The binder covered a surface made mostly of loops, with a few helical residues, on a low molecular weight protein arginine phosphatase from a Syntrophomonadaceae bacterium. All structures and effects described here were predicted, and none came from a binding experiment.

Target sequence: MKKLLFVCSGNTCRSPMAKVIFQQLLSDKNNINITADSAGLFTSPGLPASDSAIRVMFDMGLDLSSHSSQVINESLMTEADLVLTMTREQRLYLAGQFPKKEYKIFTLGQFIGQTDRDIEDPYGRSLEMYRKSSQEIKEILIKVMNKLLDDKTAD

Starting design, a 67-residue minibinder: QNLPYDPDLHNILQELIDRLRARAPGSAEARSLLVELEALQARFARGEVREAEIMEMIDRVGEFLRQ

Folding the sequences together gives this model.
């Protein structure tokens, strides 16, 4: 069983969208060996996802309305086999907080060999910017999933 | 140690500000927290805020919003 943890700053926009998008991609492949969760670096427990993130996910057929934020912690970092951040700055911050776990922390872009590719925060921008962010996240996550499924570690 | 400016963290504070503003017409506590949070965001933009201050404020605002 491989556990992925998606991380952004607030756990109200980018990482919740990444989680539900990835869960759908796994379901489309009938994969039962990978699970996904999300957390935030600078957040409080129990916050809902932003209205725009919920709306964009709904338009893609995904339900983000029940999302409840959670704060990154030692337990989440220990249980995760792979930790994927939205930006390089988030990765650096997280690696500084958990130096012994740096080996499993990547940005989305880094994991697929696109080291300068960060996912810009759509907050405060138009609904179309949230849509663009979700499409970029999905594009990368398809490659993440293919990389994980081609890996023989699913034994 | 004071945190360097980070646009993502600025947006987290702004998101909380926006959520408090939605509550402000009906809540003196929301209006009080809003004043504190707006001041914190301005100080953060000047590099004058420690991580502990931001986390404490986020926790207080989050607790209020869950009510």
């Amino acid at each position: 069983m491989k556990k992925l943890l998606f991380v952004c700053s607030g756990n109200t926009c980018r990482s919740p969208m990444a989680k539900v998008i990835f869960q759908q991609l796994l379901s489309d492949k009938n994969n039962i060996n990978i699970t996904a969760d999300s957390a935030g670096l600078f957040t409080s427990p129990g916050l809902p996802a932003s209205d725009s993130a919920i709306r964009v996910m709904f338009d893609m057929g995904l339900d983000l309305s029940s999302h409840s934020s959670q704060v990154i912690n030692e337990s989440l970092m220990t249980e995760a086999d792979l930790v994927l951040t939205m930006t390089r700055e988030q990765r650096l911050y997280l690696a500084g907080q958990f130096p012994k776990k740096e080996y499993k922390i990547f940005t989305l872009g880094q994991f697929i060999g696109q080291t300068d590719r960060d996912i810009e925060d759509p907050y405060g921008r138009s609904l179309e910017m949230y849509r663009k962010s979700s499409q970029e996240i999905k594009e990368i996550l398809i490659k993440v999933m293919n990389k994980l499924l081609d890996d023989k570690t699913a034994d | 140690q004071n945190l360097p400016y980070d646009p993502d963290l600025h947006n987290i504070l702004q998101e909380l500000i926006d959520r408090l503003r939605a509550r402000a017409p009906g809540s003196a506590e929301a209006r009080s927290l809003l004043v504190e949070l707006e001041a914190l965001q301005a100080r953060f933009a000047r590099g004058e805020v420690r991580e502990a201050e931001i986390m404490e404020m986020i926790d207080r605002v989050g607790e209020f919003l869950r009510q």

The binder's first helix lay across the target's Ser9, Gly10, Thr12, Asp121 and Tyr123. Its third helix followed the target loop from Phe42 to Leu47 and also reached Tyr93. Every mutation below was made in the binder, on the baseline, meaning the best design up to that point.

The first design combined Ile12→Phe, Glu51→Asp and Glu56→Ala, and computed binding went up. In the first helix, Ile12 had rested on the target's Ser9 and Gly10, whereas the larger ring reached Gly10, Phe42, Thr43 and Leu47, plausibly filling the space better. In the third helix, Asp51 kept the hydrogen bond to target Tyr93 but no longer lay against Phe42, and position 56 had no lasting contact either way. Binder Leu3 also settled against Phe42. No mutation could be credited alone, and all three entered the baseline.

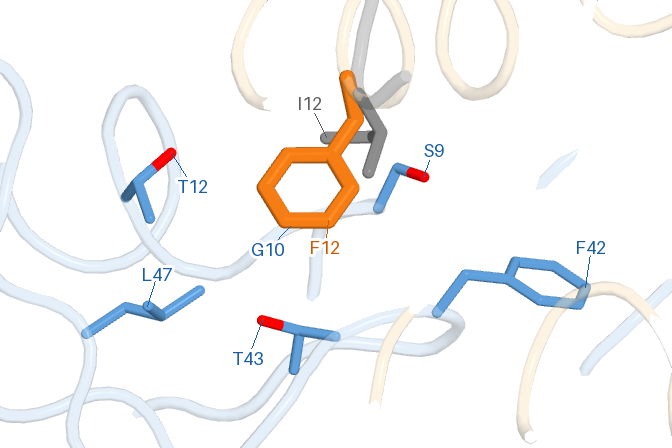
Ile12→Phe, with the old side chain in gray, the new one in orange, and target residues including Gly10, Phe42, Thr43 and Leu47 in blue. Here and below, any dashes link polar atoms that lie close in one sampled model; a bond that most other predictions lack is treated as absent in the text.

Leu9→His, in the first helix, made predicted binding much weaker. Histidine still touched target Phe42, as leucine had, and even added a hydrogen bond to target Ser9. The contacts did not explain the drop, though a polar ring may have fitted this spot less well than leucine.

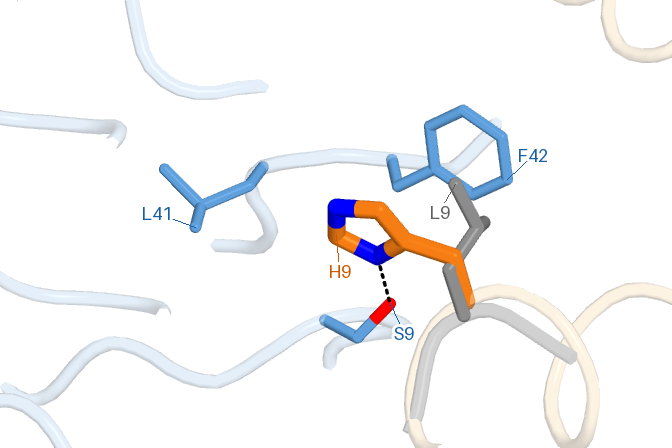
Leu9→His beside target Ser9, Leu41 and Phe42.

A design with Leu9→Met, Glu15→Asp and Ile58→Ala scored far below the baseline. Met9 stayed on target Phe42. The shorter Asp15, in the first helix, kept its hydrogen bond to target Thr12 and its contact with Tyr123 but no longer packed against Thr12. In the third helix, Ala58 exchanged isoleucine's packing on target Phe42, Thr43 and Ser44 for a backbone hydrogen bond to Ser44. Binder Leu3 and Leu65 also lost their contacts, so looser packing overall was a likely cause.

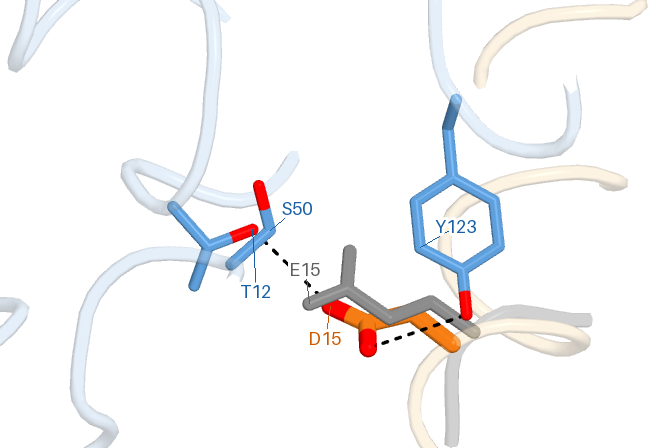
Glu15→Asp near target Thr12, Ser50 and Tyr123.

With Asp8→Glu, His10→Tyr and Leu65→Phe, computed binding fell sharply. Glu8, in the first helix, preserved the salt bridge to target Arg14 and the hydrogen bond to Gln90, but now pressed against target Asp121. Position 10 stayed off the interface, and Phe65 replaced leucine on target Leu47. Crowding of like charges may have hurt, although the mutations were not separated.

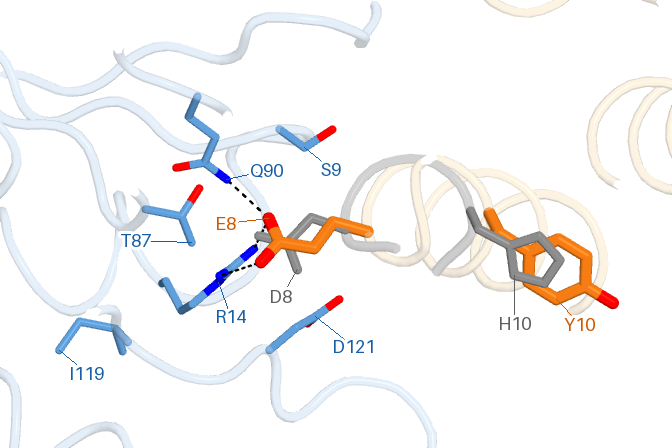
Asp8→Glu and His10→Tyr, with target Arg14, Gln90 and Asp121.

Predicted binding was much weaker with Leu9→Ala. Alanine still reached target Phe42, but binder Leu3 no longer did. Together with the histidine result, this suggested that the position needed leucine's nonpolar bulk and shape, and that simply touching the ring was not enough.

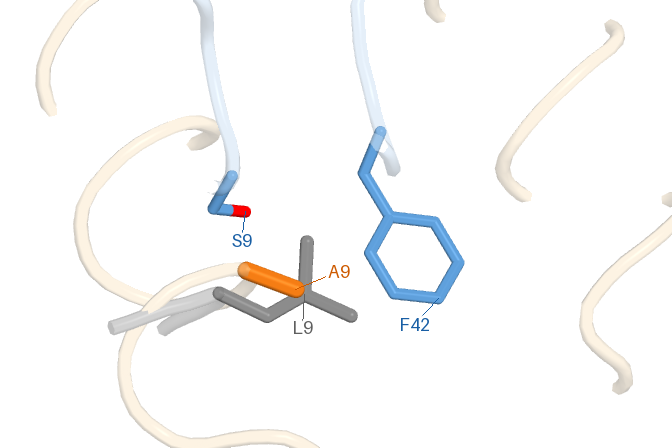
Leu9→Ala next to target Ser9 and Phe42.

Asp59→Met, Leu65→Phe and Arg66→Ile, all in the third helix, together scored level with the baseline. Met59 lay against target Ser44 and Pro45, which aspartate had only grazed, while Phe65 stayed on Leu47 and binder Asp51 picked up Phe42. Ile66 gave up arginine's hydrogen bonds to target Ser44 and the Pro45 backbone, retaining contact only with Gly46. Gains may have offset losses, or this end of the helix may have mattered little. The baseline stayed as it was.

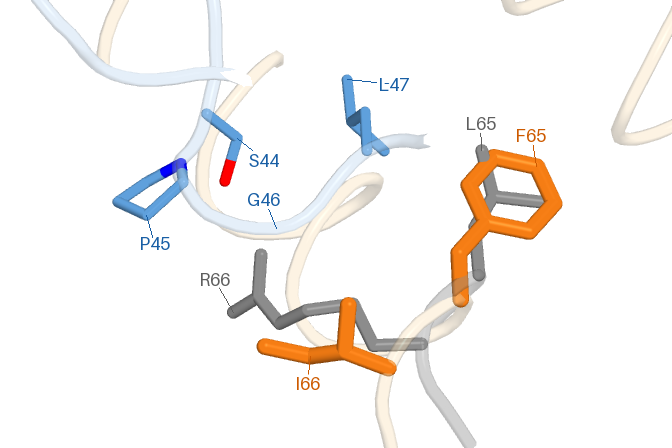
Arg66→Ile and Leu65→Phe along target Ser44, Pro45, Gly46 and Leu47.

Met55→His, in the third helix, scored above the baseline. Methionine had simply packed against target Phe42. Histidine kept that contact and added a hydrogen bond to Tyr93, while binder Ile54 also came to rest on Phe42. A flat ring with polar nitrogens probably suited a spot between a phenyl ring and a tyrosine hydroxyl. This design became the baseline.

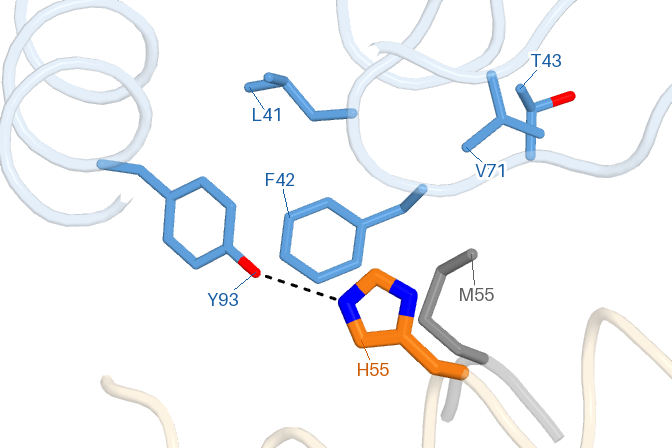
Met55→His among target Leu41, Phe42, Thr43 and Tyr93.

Next door, Ile54→Met left computed binding essentially unchanged and was not kept. Methionine took over the contact with target Phe42, though binder Ile58 slipped off Ser44. Either nonpolar side chain appeared to serve.

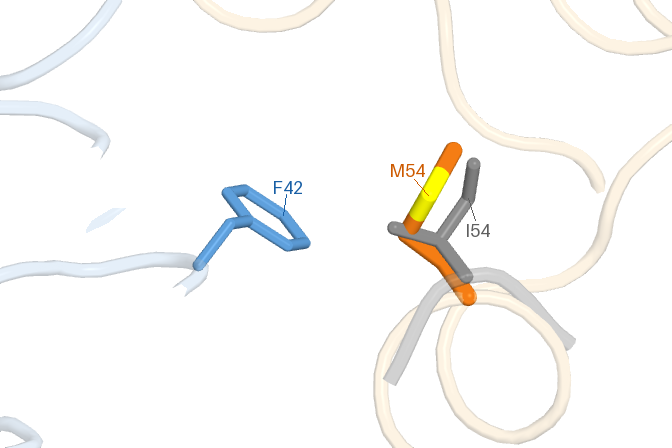
Ile54→Met beside target Phe42.

Combining Asp8→Leu, Asn11→Arg and Arg66→Gln sent computed binding far down. The complex could not be placed reliably, so the new contacts were unknown. Leucine could not have replaced Asp8's salt bridge to target Arg14 or its hydrogen bond to Gln90, and arginine was much bulkier than the first-helix Asn11 that had bonded to target Asp121. Gln66 also removed a charge beside target Ser44. The blame could not be divided.

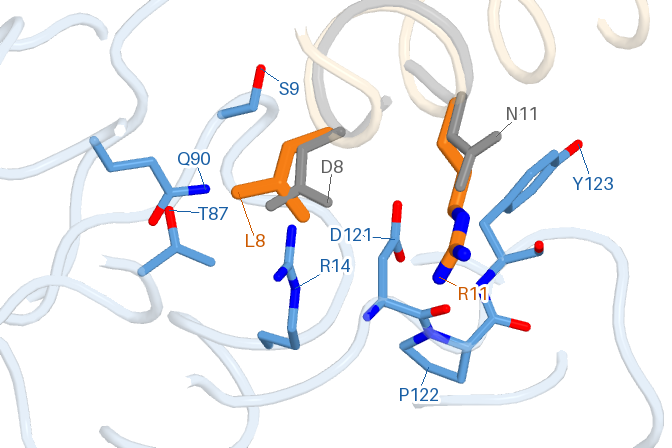
Asp8→Leu and Asn11→Arg, laid onto the baseline's pose, near target Arg14, Gln90, Asp121 and Tyr123.

Gln41→Arg, in the second helix, scored about even with the baseline and was left out. Neither side chain engaged the target. Binder Asn11 stopped packing on target Asp121, and binder Gln14 left Tyr123, at no evident cost.

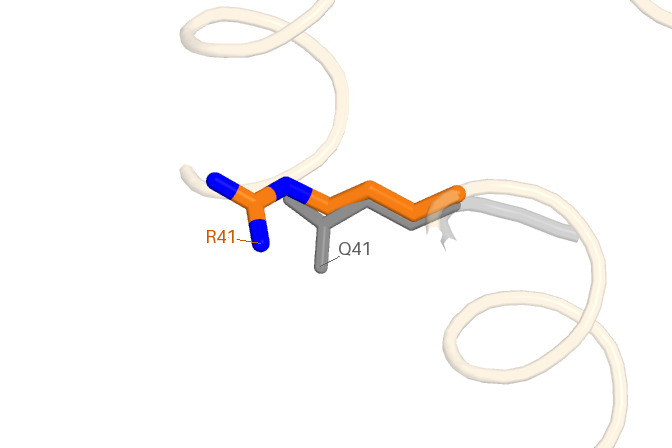
Gln41→Arg, with no target residue close enough to be drawn.

Predicted binding was about as strong with Ala22→Arg, which was not kept. This first-helix position had no consistent target contact before or after, so the added charge presumably found no partner.

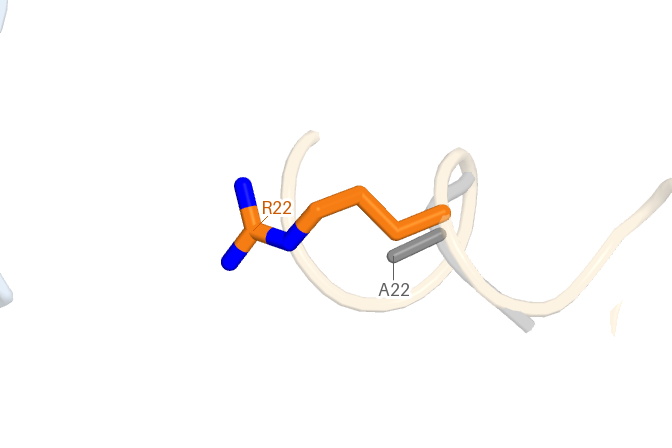
Ala22→Arg, with no target residue near enough to appear.

A design carrying Ser32→Arg, Ile54→Met and Asp59→Asn roughly matched the baseline's score without replacing it. Position 32, in the second helix, remained clear of the target, Met54 lay on target Phe42, and Asn59 only brushed the loop, much as aspartate had. Binder Arg66 gained contact with target Gly46, while binder Ile58 again lost Ser44.

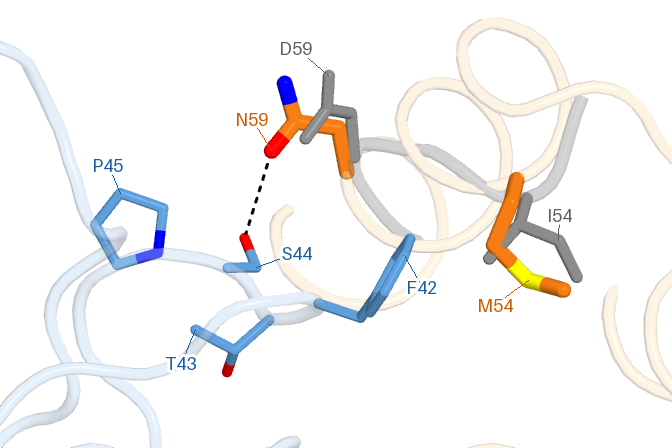
Asp59→Asn and Ile54→Met along target Phe42, Thr43, Ser44 and Pro45.

When Tyr5→Phe accompanied Ile54→Met and Asp59→Asn, computed binding held steady, as did the baseline. Position 5, in the binder's opening loop, held no target residue in either form. The other mutations behaved much as before, and binder Phe12 lost touch with target Leu47 without an apparent penalty.

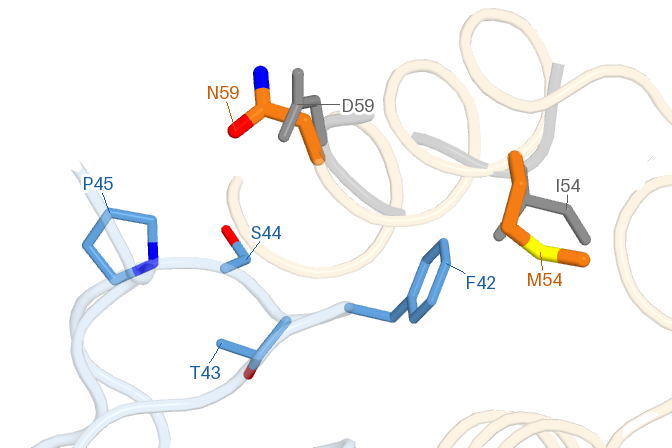
Ile54→Met and Asp59→Asn near target Phe42, Ser44 and Pro45.

Ile54→Asp scored far below the baseline. Aspartate lost the contact with target Phe42, and binder Asp51 and His55 lost their hydrogen bonds to Tyr93, although binder Arg50 moved onto Phe42. Since methionine had been tolerated, the likely problem was a short, charged group where the ring needed nonpolar cover.

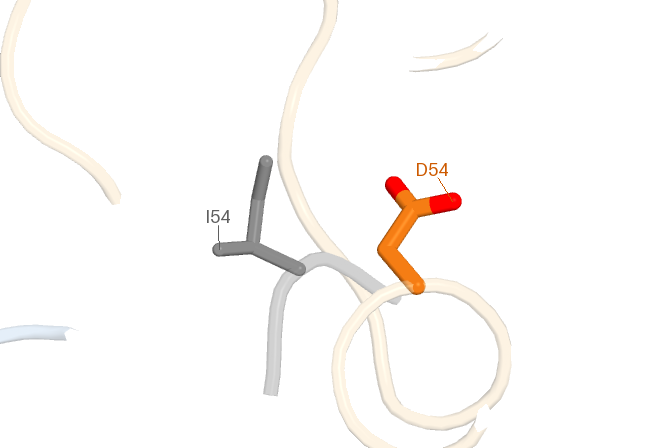
Ile54→Asp, with the old binder laid onto the new pose and no target residue close enough to be drawn.

Arg19→Glu, in the first helix, brought much weaker predicted binding. Arginine had lain against target Pro48 and hydrogen-bonded to its backbone. With glutamate the binder sat differently, and the new side chain merely skimmed target Gly10 and Phe42. A carboxylate cannot donate a hydrogen bond to a backbone carbonyl, so an anchor had probably been lost.

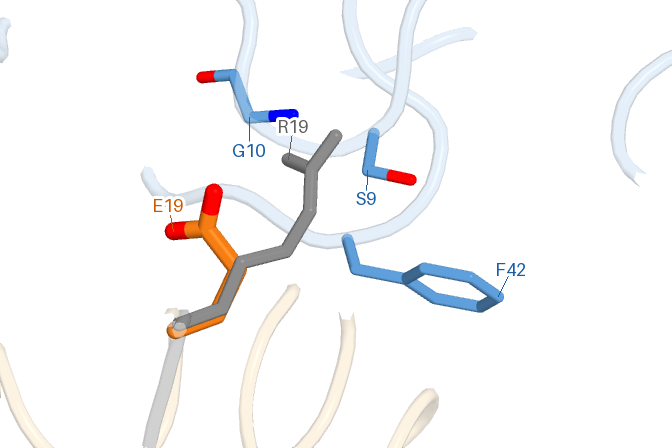
Arg19→Glu, with the old binder laid onto the new pose, near target Ser9, Gly10 and Phe42.

Computed binding dropped steeply with Leu9→Pro, Asn11→Asp and Ile58→Val. No dependable pose emerged, leaving only chemical inference. Proline could have distorted the first helix where leucine had met target Phe42, Asp11 would have faced the like charge of its former partner, target Asp121, and valine offered less bulk against the Phe42 loop.

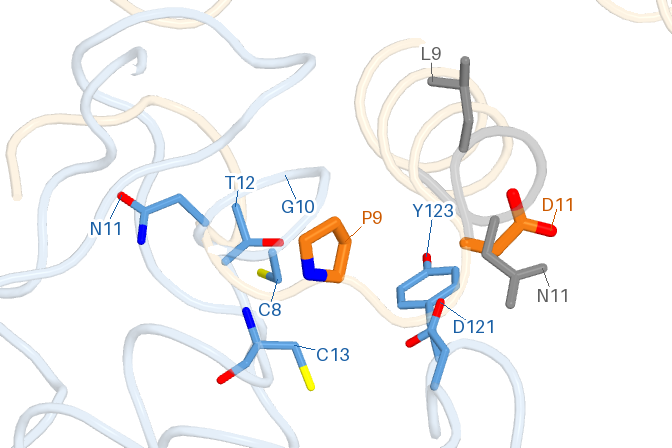
Asn11→Asp and Leu9→Pro, laid onto the baseline's pose, near target Gly10, Thr12, Asp121 and Tyr123.

Arg66→Lys made no appreciable difference to predicted binding and was not kept. Lysine lay against target Gly46 and lacked arginine's hydrogen bonds to Ser44 and Pro45, which therefore seemed dispensable.

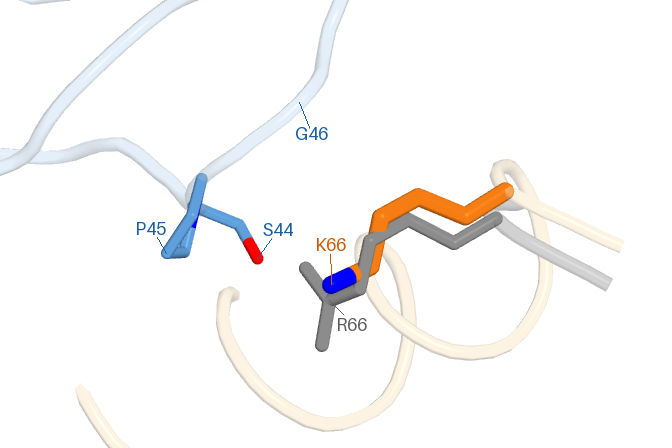
Arg66→Lys beside target Ser44, Pro45 and Gly46.

The best design overall carried Ile12→Phe, Glu51→Asp, Met55→His and Glu56→Ala. It scored above the starting design, and its interface was predicted with confidence.

Final sequence: QNLPYDPDLHNFLQELIDRLRARAPGSAEARSLLVELEALQARFARGEVRDAEIHAMIDRVGEFLRQ

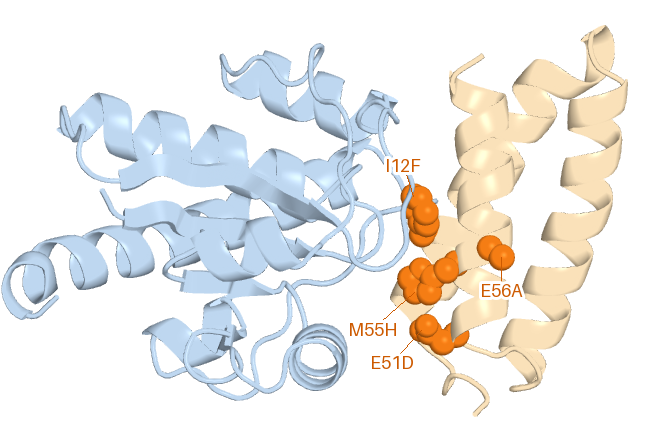
The final complex, with the target in pale blue, the binder in pale orange and the side chains that differ from the start as orange spheres.

The predictions favored close packing around target Phe42: leucine at binder position 9, isoleucine or methionine at 54, and histidine at 55, which also reached target Tyr93. Phe12 and Ile58 completed that cluster, though they were only tested alongside other mutations. Among polar positions, the clearest preference was for Arg19 against target Pro48. The best design also retained Asp8 facing target Arg14 and Gln90, Asn11 facing Asp121, and Glu15 facing Thr12, and every combination that altered one of these scored far lower. Binder positions 5, 22, 32, 41, 59 and 66 tolerated the substitutions tried. The computed results argued against histidine or alanine at 9, against an acid at 19 or 54 and, less certainly, against pushing more negative charge toward target Asp121.